Mutating a minibinder against a DUF4440 protein

The target is a DUF4440 domain-containing protein from Flavobacteriales. Its binding site lies mostly on beta strands, with a few loop residues, and mixes aliphatic, aromatic, polar and charged side chains.

Target sequence: MKKLIVLLCLICFCNTYAQSNEEDDIKAINKVLKKQRIAWSNNNLEEFMEGYWKSDSLKFYGSNGVTYGWDNTLERYQKAYPTKNHTGKLSFRINDVTKISEGAYYVLGEYHIKREVGNADGIFMIILKKINGEWKIIADTST

The binder has 65 residues, with two helices joined by a loop.

Starting binder sequence: MSRREEAYEAAAQAYQNAADVILESGGLPSPEQDAQIVEHLRQASENYQLDDQYRREQQREAAQQ

This is the structural model for those sequences.
């Protein structure tokens, strides 16, 4: 009886630990998206870009085609949203957060921008990887 | 399976395929891997737009009942 109880406790502990790790990952990923939403809404595209992997290998697929690299992606955003009236107020609807493997997730969602020059909305799909203890977007496709 | 479920699963599968190439490359894809990633992302975007379209159609039909 005592040996069986100890074994059951060990199995429960492992399952709880695994679920807690995924819960923690999802919370951290949502925090990245929250920081991006706030930075964008403050017309701070450089802070917004901190959610992205700072690498020449970053992949961004948007309405004007594929952009490679962090610097080029920032330039693409700066050209598309040149003023605070263009960045406006950003919100997200998260439709799916799914683990691909340890340290890698994808997120499917919608973005909505409220602004006087005309509202914008679309869908996004991103891949995040845990890099040096931080979650970074390594690939992004937005319409 | 409904049209919406098929589109959602196709989008998820296409995005998984892009993710697999990116992860296998270690973030340093070859030109051939870049082309594969781009094609998978285009497929994911197209199917996600179909899912979104069918979702809005479903919501309009429900609102008319």
């Amino acid at each position: 009886m005592k040996k069986l109880i100890v074994l059951l406790c060990l199995i429960c502990f492992c399952n709880t630990y695994a679920q807690s790790n995924e819960e923690d990952d999802i919370k951290a990923i949502n925090k990245v998206l929250k920081k991006q939403r706030i930075a964008w809404s403050n017309n701070n595209l450089e802070e917004f870009m901190e959610g992205y992997w700072k690498s020449d290998s970053l992949k961004f697929y948007g309405s004007n085609g594929v952009t490679y690299g962090w610097d080029n992606t920032l330039e693409r955003y700066q050209k598309a949203y040149p003023t605070k009236n263009h960045t406006g107020k950003l919100s997200f609807r998260i439709n799916d957060v799914t683990k691909i493997s340890e340290g890698a997730y994808y997120v499917l969602g919608e973005y909505h921008i409220k602004r006087e020059v005309g509202n914008a909305d679309g869908i996004f799909m991103i891949i995040l990887k845990k890099i040096n203890g931080e979650w970074k977007i390594i690939a992004d496709t937005s319409t | 399976m409904s049209r919406r479920e098929e589109a959602y699963e196709a989008a998820a599968q296409a995005y998984q395929n892009a993710a697999d190439v990116i992860l296998e490359s270690g973030g340093l894809p070859s030109p051939e891997q870049d082309a594969q990633i781009v094609e998978h992302l285009r497929q994911a975007s197209e199917n996600y737009q179909l899912d979104d379209q069918y979702r809005r159609e479903q919501q309009r039909e429900a609102a008319q009942q």

All structures and effects on binding described here come from computation, and none is measured. Each round ranks a variant against the template, meaning the best design so far. The first template is the starting design, which has no reliably predicted position on the target. Mutations are always in the binder.

Round 1. With G27S and D34E, is binding to the target tightened or loosened? Result: Seemingly neither, as predicted binding is about the same. Binder S27, in the loop, grazes target S57, while E34 on helix 2 hydrogen-bonds to target Y68. The template offers no dependable contacts for comparison, and neither mutation is kept.

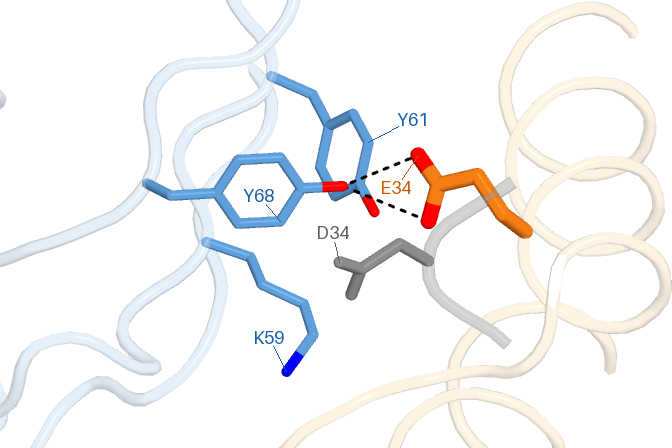
D34E beside target K59, Y61 and Y68, with the old side chain gray, the new one orange and target residues blue, as in every close-up. Only one of the repeated predictions is pictured each time, with dashes for its possible hydrogen bonds; the text follows the consensus of the predictions, so the two can differ.

Round 2. Does the P29S variant weaken or strengthen the association of the binder with the target? Result: It is predicted to do neither. Replacing the rigid loop proline with serine supplies a hydrogen bond to target K59, but that brings no clear advantage, and the template stays.

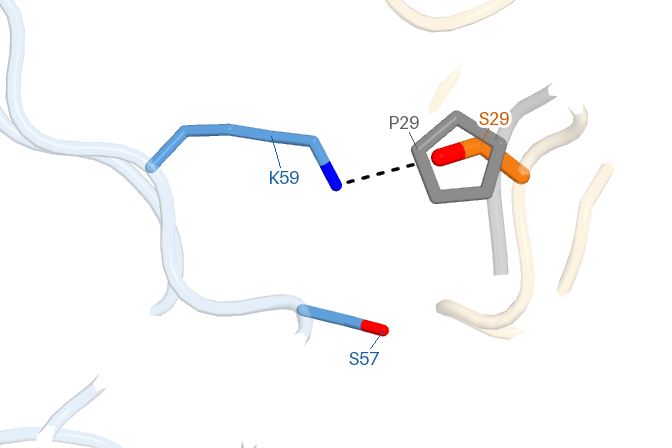
P29S with target S57 and K59.

Round 3. What happens to affinity for the target when A19V is introduced into the binder? Result: Predicted affinity falls. Valine adds a branched side chain to helix 1, but neither version can be placed reliably on the target, so contacts cannot explain the drop.

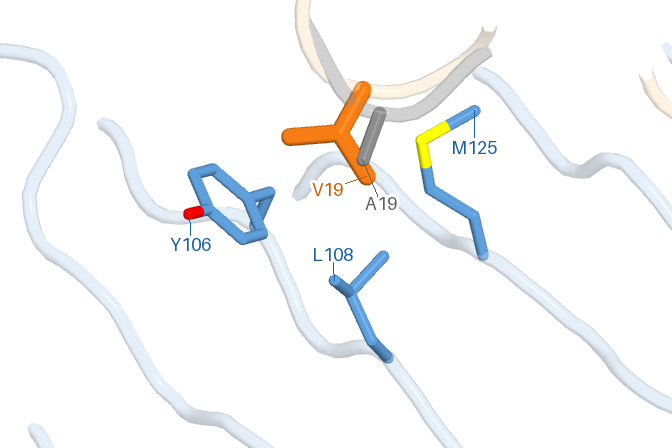
A19V with target Y106, L108 and M125, the old binder laid onto the new pose.

Round 4. Is it true that S45V would leave binding to the target unaffected? Result: No, binding is expected to drop. A small polar residue on helix 2 becomes hydrophobic. The binder's placement is uncertain before and after, which leaves the cause open.

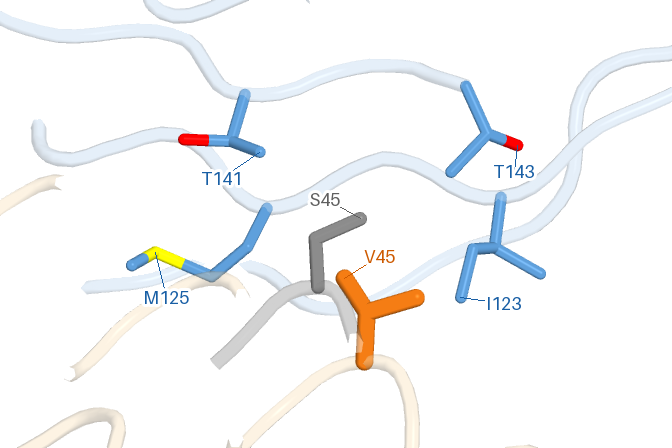
S45V with target I123, M125, T141 and T143.

Round 5. With Y48L and D51Y, is binding to the target tightened or loosened? Result: Greatly tightened, by the look of the prediction. Helix 2 now has a well-defined seat, with L48 against target I123, F124, T141 and T143, and Y51 against target I123. Leucine may fit this largely hydrophobic patch better than tyrosine, and an aromatic ring may suit it better than a carboxylate, though the two effects cannot be separated. Both mutations enter the template.

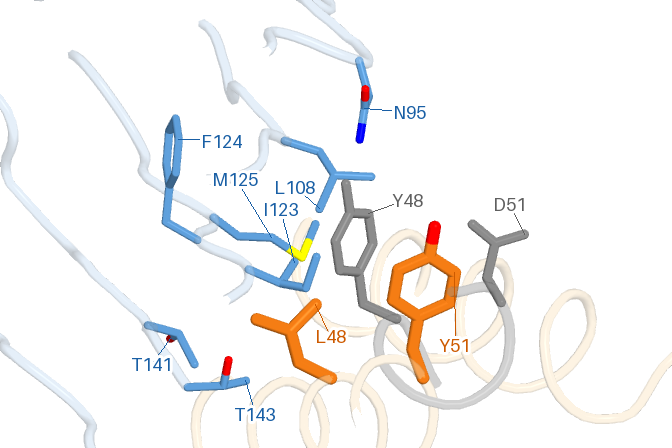
Y48L and D51Y with target N95, L108, I123, F124, M125, T141 and T143.

Round 6. Does the Y8L variant weaken or strengthen the association with the target? Result: It does neither in the model. Tyrosine and leucine at this helix 1 position both rest on target L108, which suggests that either supplies enough nonpolar surface. The template retains Y8.

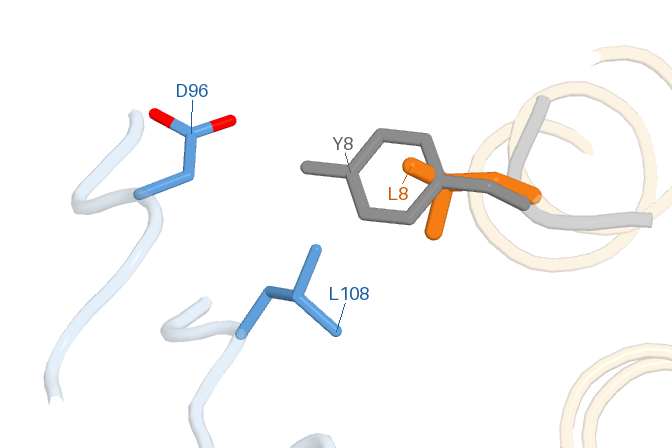
Y8L with target D96 and L108.

Round 7. What happens to affinity when A19R is introduced into the binder? Result: Computed affinity falls sharply. Alanine sits against target I100, whereas the arginine variant has no dependable binding position. A long, positively charged side chain probably suits this hydrophobic spot poorly, and it is not kept.

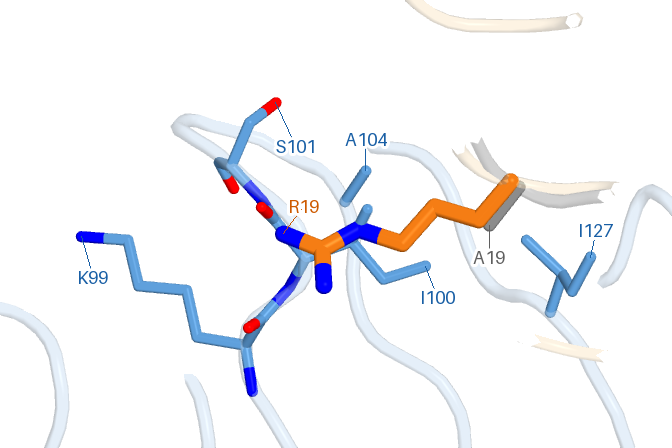
A19R with target K99, I100, A104 and I127, the variant laid onto the earlier design's pose.

Round 8. Is it true that A19Y and L28D would leave binding unaffected? Result: No, predicted binding rises greatly. Where alanine meets only target I100, Y19 also reaches target A104, I127 and I138 and hydrogen-bonds to K129. Binder Y8, A12 and V38 gain packing, while I37 and L48 lose some. Loop residue 28 has no lasting target contact in either form, so the tyrosine is the likelier contributor, although it is not tested alone. Both mutations are carried forward.

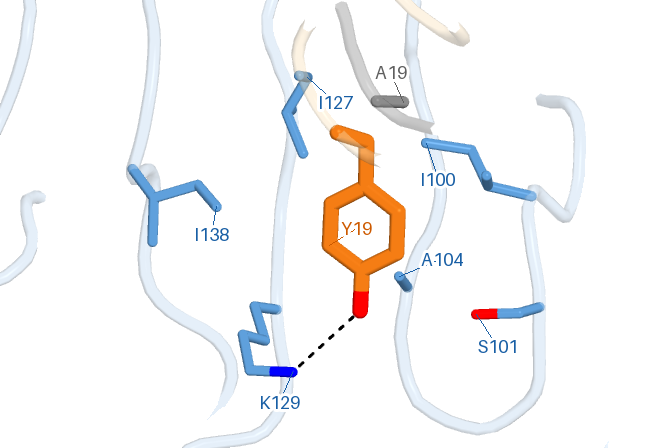
A19Y with target I100, A104, I127, K129 and I138.

Round 9. With Y15A and V38E, is binding tightened or loosened? Result: Much loosened, according to the model. Binder Y15 lies across target M125, I126, I127 and T141, hydrogen-bonding to the M125 and T141 backbone and the T141 side chain. Alanine retains only the I127 contact. Binder E38 forms hydrogen bonds with target Y61 and Y68 but gives up valine's packing against Y61 and V66. Lost nonpolar contact at either position could be responsible.

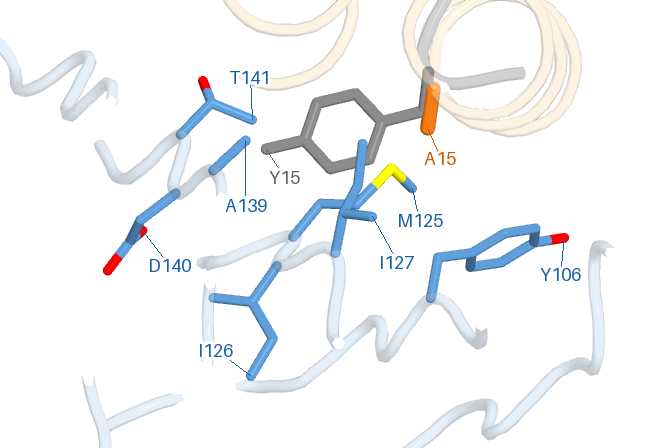
Y15A with target M125, I126, I127 and T141.

Round 10. Does the A12R variant weaken or strengthen the association? Result: It weakens the modelled association. Arginine keeps alanine's packing against target Y106 and adds a hydrogen bond to it, while binder Y19 gains one to target S101. These gains do not explain the decline, though confining a large, charged residue where alanine fits may be costly.

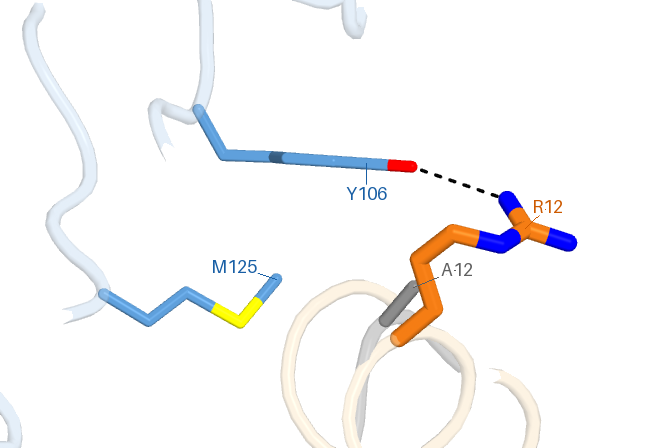
A12R with target Y106 and M125.

Round 11. What happens to affinity when A12V and R42Y are introduced? Result: Predicted affinity falls steeply. Binder V12 touches target M125 as well as Y106, and Y42 leans on target Y61 as arginine does. Elsewhere, binder Y8 loses target M125, V38 loses target Y61, and Y19 loses its hydrogen bond to target K129. The altered shapes may displace their neighbors, but neither mutation can be singled out.

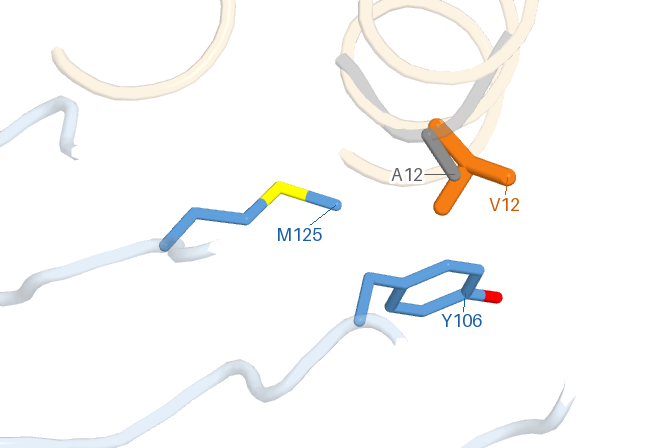
A12V with target Y106 and M125.

Round 12. Is it true that P29L and S45V would leave binding unaffected? Result: No, computed binding drops. Binder residue 29 only brushes the target either way. V45 keeps serine's contact with target Y61 and, along with binder L41, gains target T141. However, binder L48 loses T141, I22 loses target I138, and Y19 no longer bonds to target K129. Together with round 4, this hints that valine suits position 45 less well than serine.

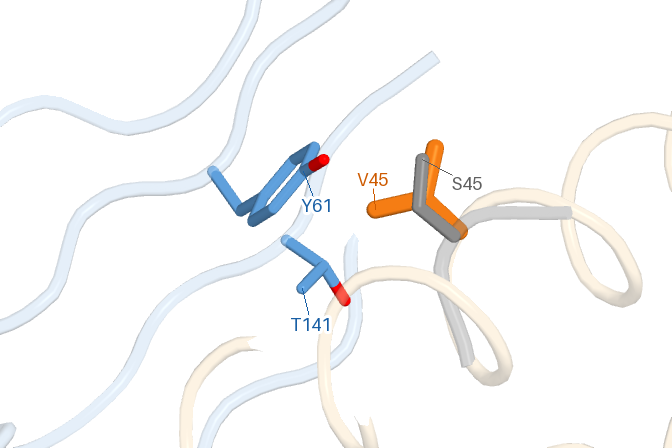
S45V with target Y61 and T141.

Round 13. With Y8L and Y19S, is binding tightened or loosened? Result: Loosened a great deal, going by the prediction. Binder S19 touches only target I100, giving up the ring's wider packing and its bond to target K129. Binder L8 keeps target L108 but loses D96 and M125. Round 6 points toward Y19S as the main cause, although Y8 has more contacts to lose in this template.

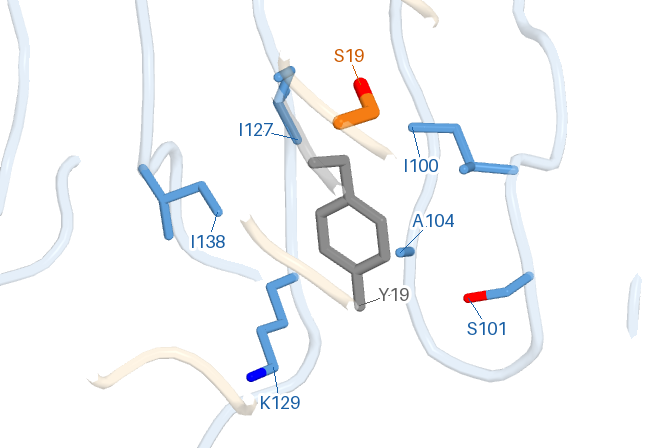
Y19S with target I100, A104, I127, K129 and I138.

Round 14. Does the variant with Y15N and L48Y weaken or strengthen the association? Result: It is predicted to weaken it severely. The binder no longer has a trustworthy placement. Asparagine is probably too short to replace Y15 across target M125, I126, I127 and T141, and tyrosine may crowd the spot where L48 meets target M125 and T141. Their separate shares are unknown.

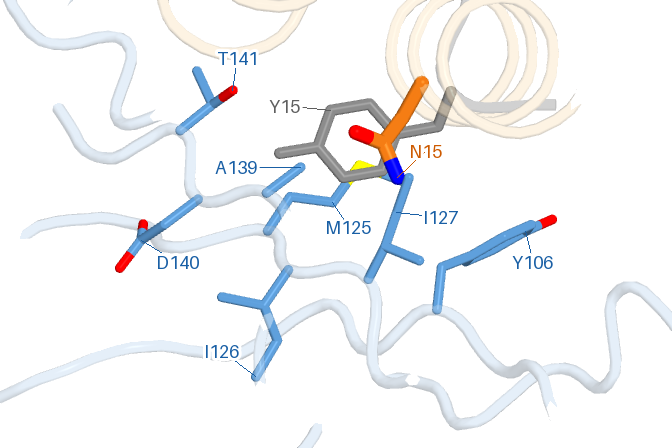
Y15N with target M125, I126, I127 and T141, the variant laid onto the earlier design's pose.

Round 15. What happens to affinity when V38T and R42L are introduced? Result: Modelled affinity falls a long way. Binder V38 nestles among target K59, Y61, V66 and Y68, whereas the similarly shaped but more polar threonine makes only a backbone hydrogen bond with Y61. Binder L42 scarcely reaches Y61, on which arginine rests. Thinner packing around this aromatic patch, from either mutation or both, is a plausible cause.

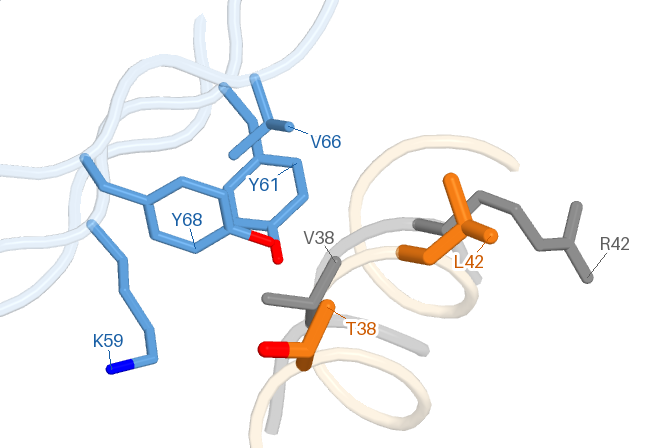
V38T and R42L with target K59, Y61, V66 and Y68.

Round 16. Is it true that Q16R would leave binding unaffected? Result: No, binding is predicted to rise. Glutamine lies against target Y106, while arginine hydrogen-bonds to it, perhaps because its longer side chain brings a donor within reach of the hydroxyl. A bond to the same residue accompanies a decline in round 10, so the arginine's position appears to matter. Q16R joins the template.

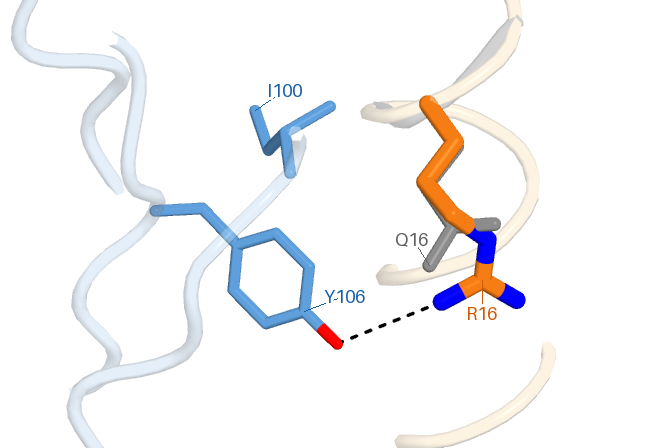
Q16R with target I100 and Y106.

Round 17. With R55Y, is binding tightened or loosened? Result: Loosened, by the look of the model. Binder R55 lies against target E110 and I123 and forms salt bridges with E110 and D121. Tyrosine exchanges these for a hydrogen bond to target R93, while binder D52 and R56 lose hydrogen bonds to target T143 and the D121 backbone, respectively. This acidic patch seems to favor a positive charge, and R55 stays.

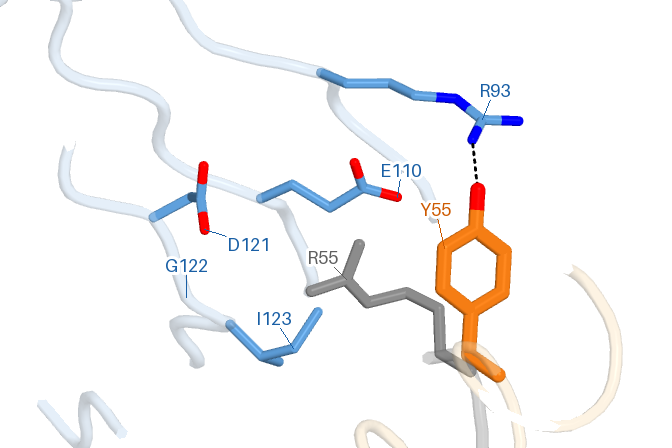
R55Y with target R93, E110, D121 and I123.

Round 18. Does the variant with Y19E and R55D weaken or strengthen the association? Result: It greatly weakens the predicted association. Binder E19 gains a salt bridge to target K129 and a hydrogen bond to S101, but loses the ring's contact with I127 and I138. Binder D55 forfeits arginine's salt bridges and puts a negative charge near target E110. Lost packing and charge repulsion may both contribute, and neither mutation is kept.

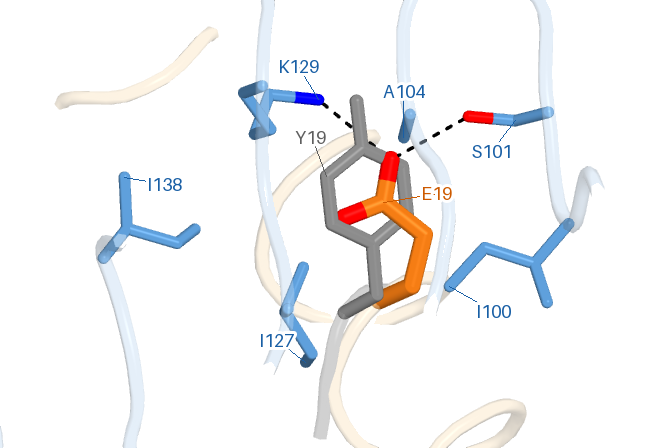
Y19E with target I100, S101, A104, I127, K129 and I138.

The best design overall is the template from round 16. It carries Q16R, A19Y, L28D, Y48L and D51Y, and ranks far above the start in predicted binding.

Final binder sequence: MSRREEAYEAAAQAYRNAYDVILESGGDPSPEQDAQIVEHLRQASENLQLYDQYRREQQREAAQQ

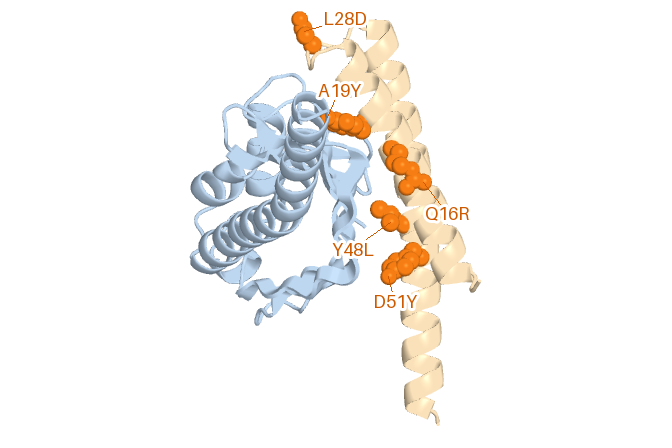
The whole final complex, with the target pale blue, the binder pale orange and side chains that differ from the start as orange spheres.

What does this target want from a binder? On helix 1, the predictions favor tyrosines at 15 and 19, which combine broad packing with hydrogen bonds. Y15 covers target M125, I126, I127 and T141, and Y19 covers the patch around target I100 and I138 while reaching K129. Beside target Y106, they favor a small alanine at 12 and an arginine at 16. Position 8 accepts leucine as well as tyrosine, at least in an earlier template.

On helix 2, the predictions favor V38 with R42 around target Y61, a small serine at 45, and the pairing of L48 with Y51 over target L108, I123, M125 and T141. Binder R55 supplies positive charge opposite target E110 and D121. The loop shows little sign of carrying the interface.

The predictions argue against added bulk at binder position 12, valine at 45, valine or arginine at 19, and removing the positive charge at 55. On the evidence of paired mutations, they also disfavor losing the ring at 15 or 19 and making 38 polar, even when new hydrogen bonds come in exchange.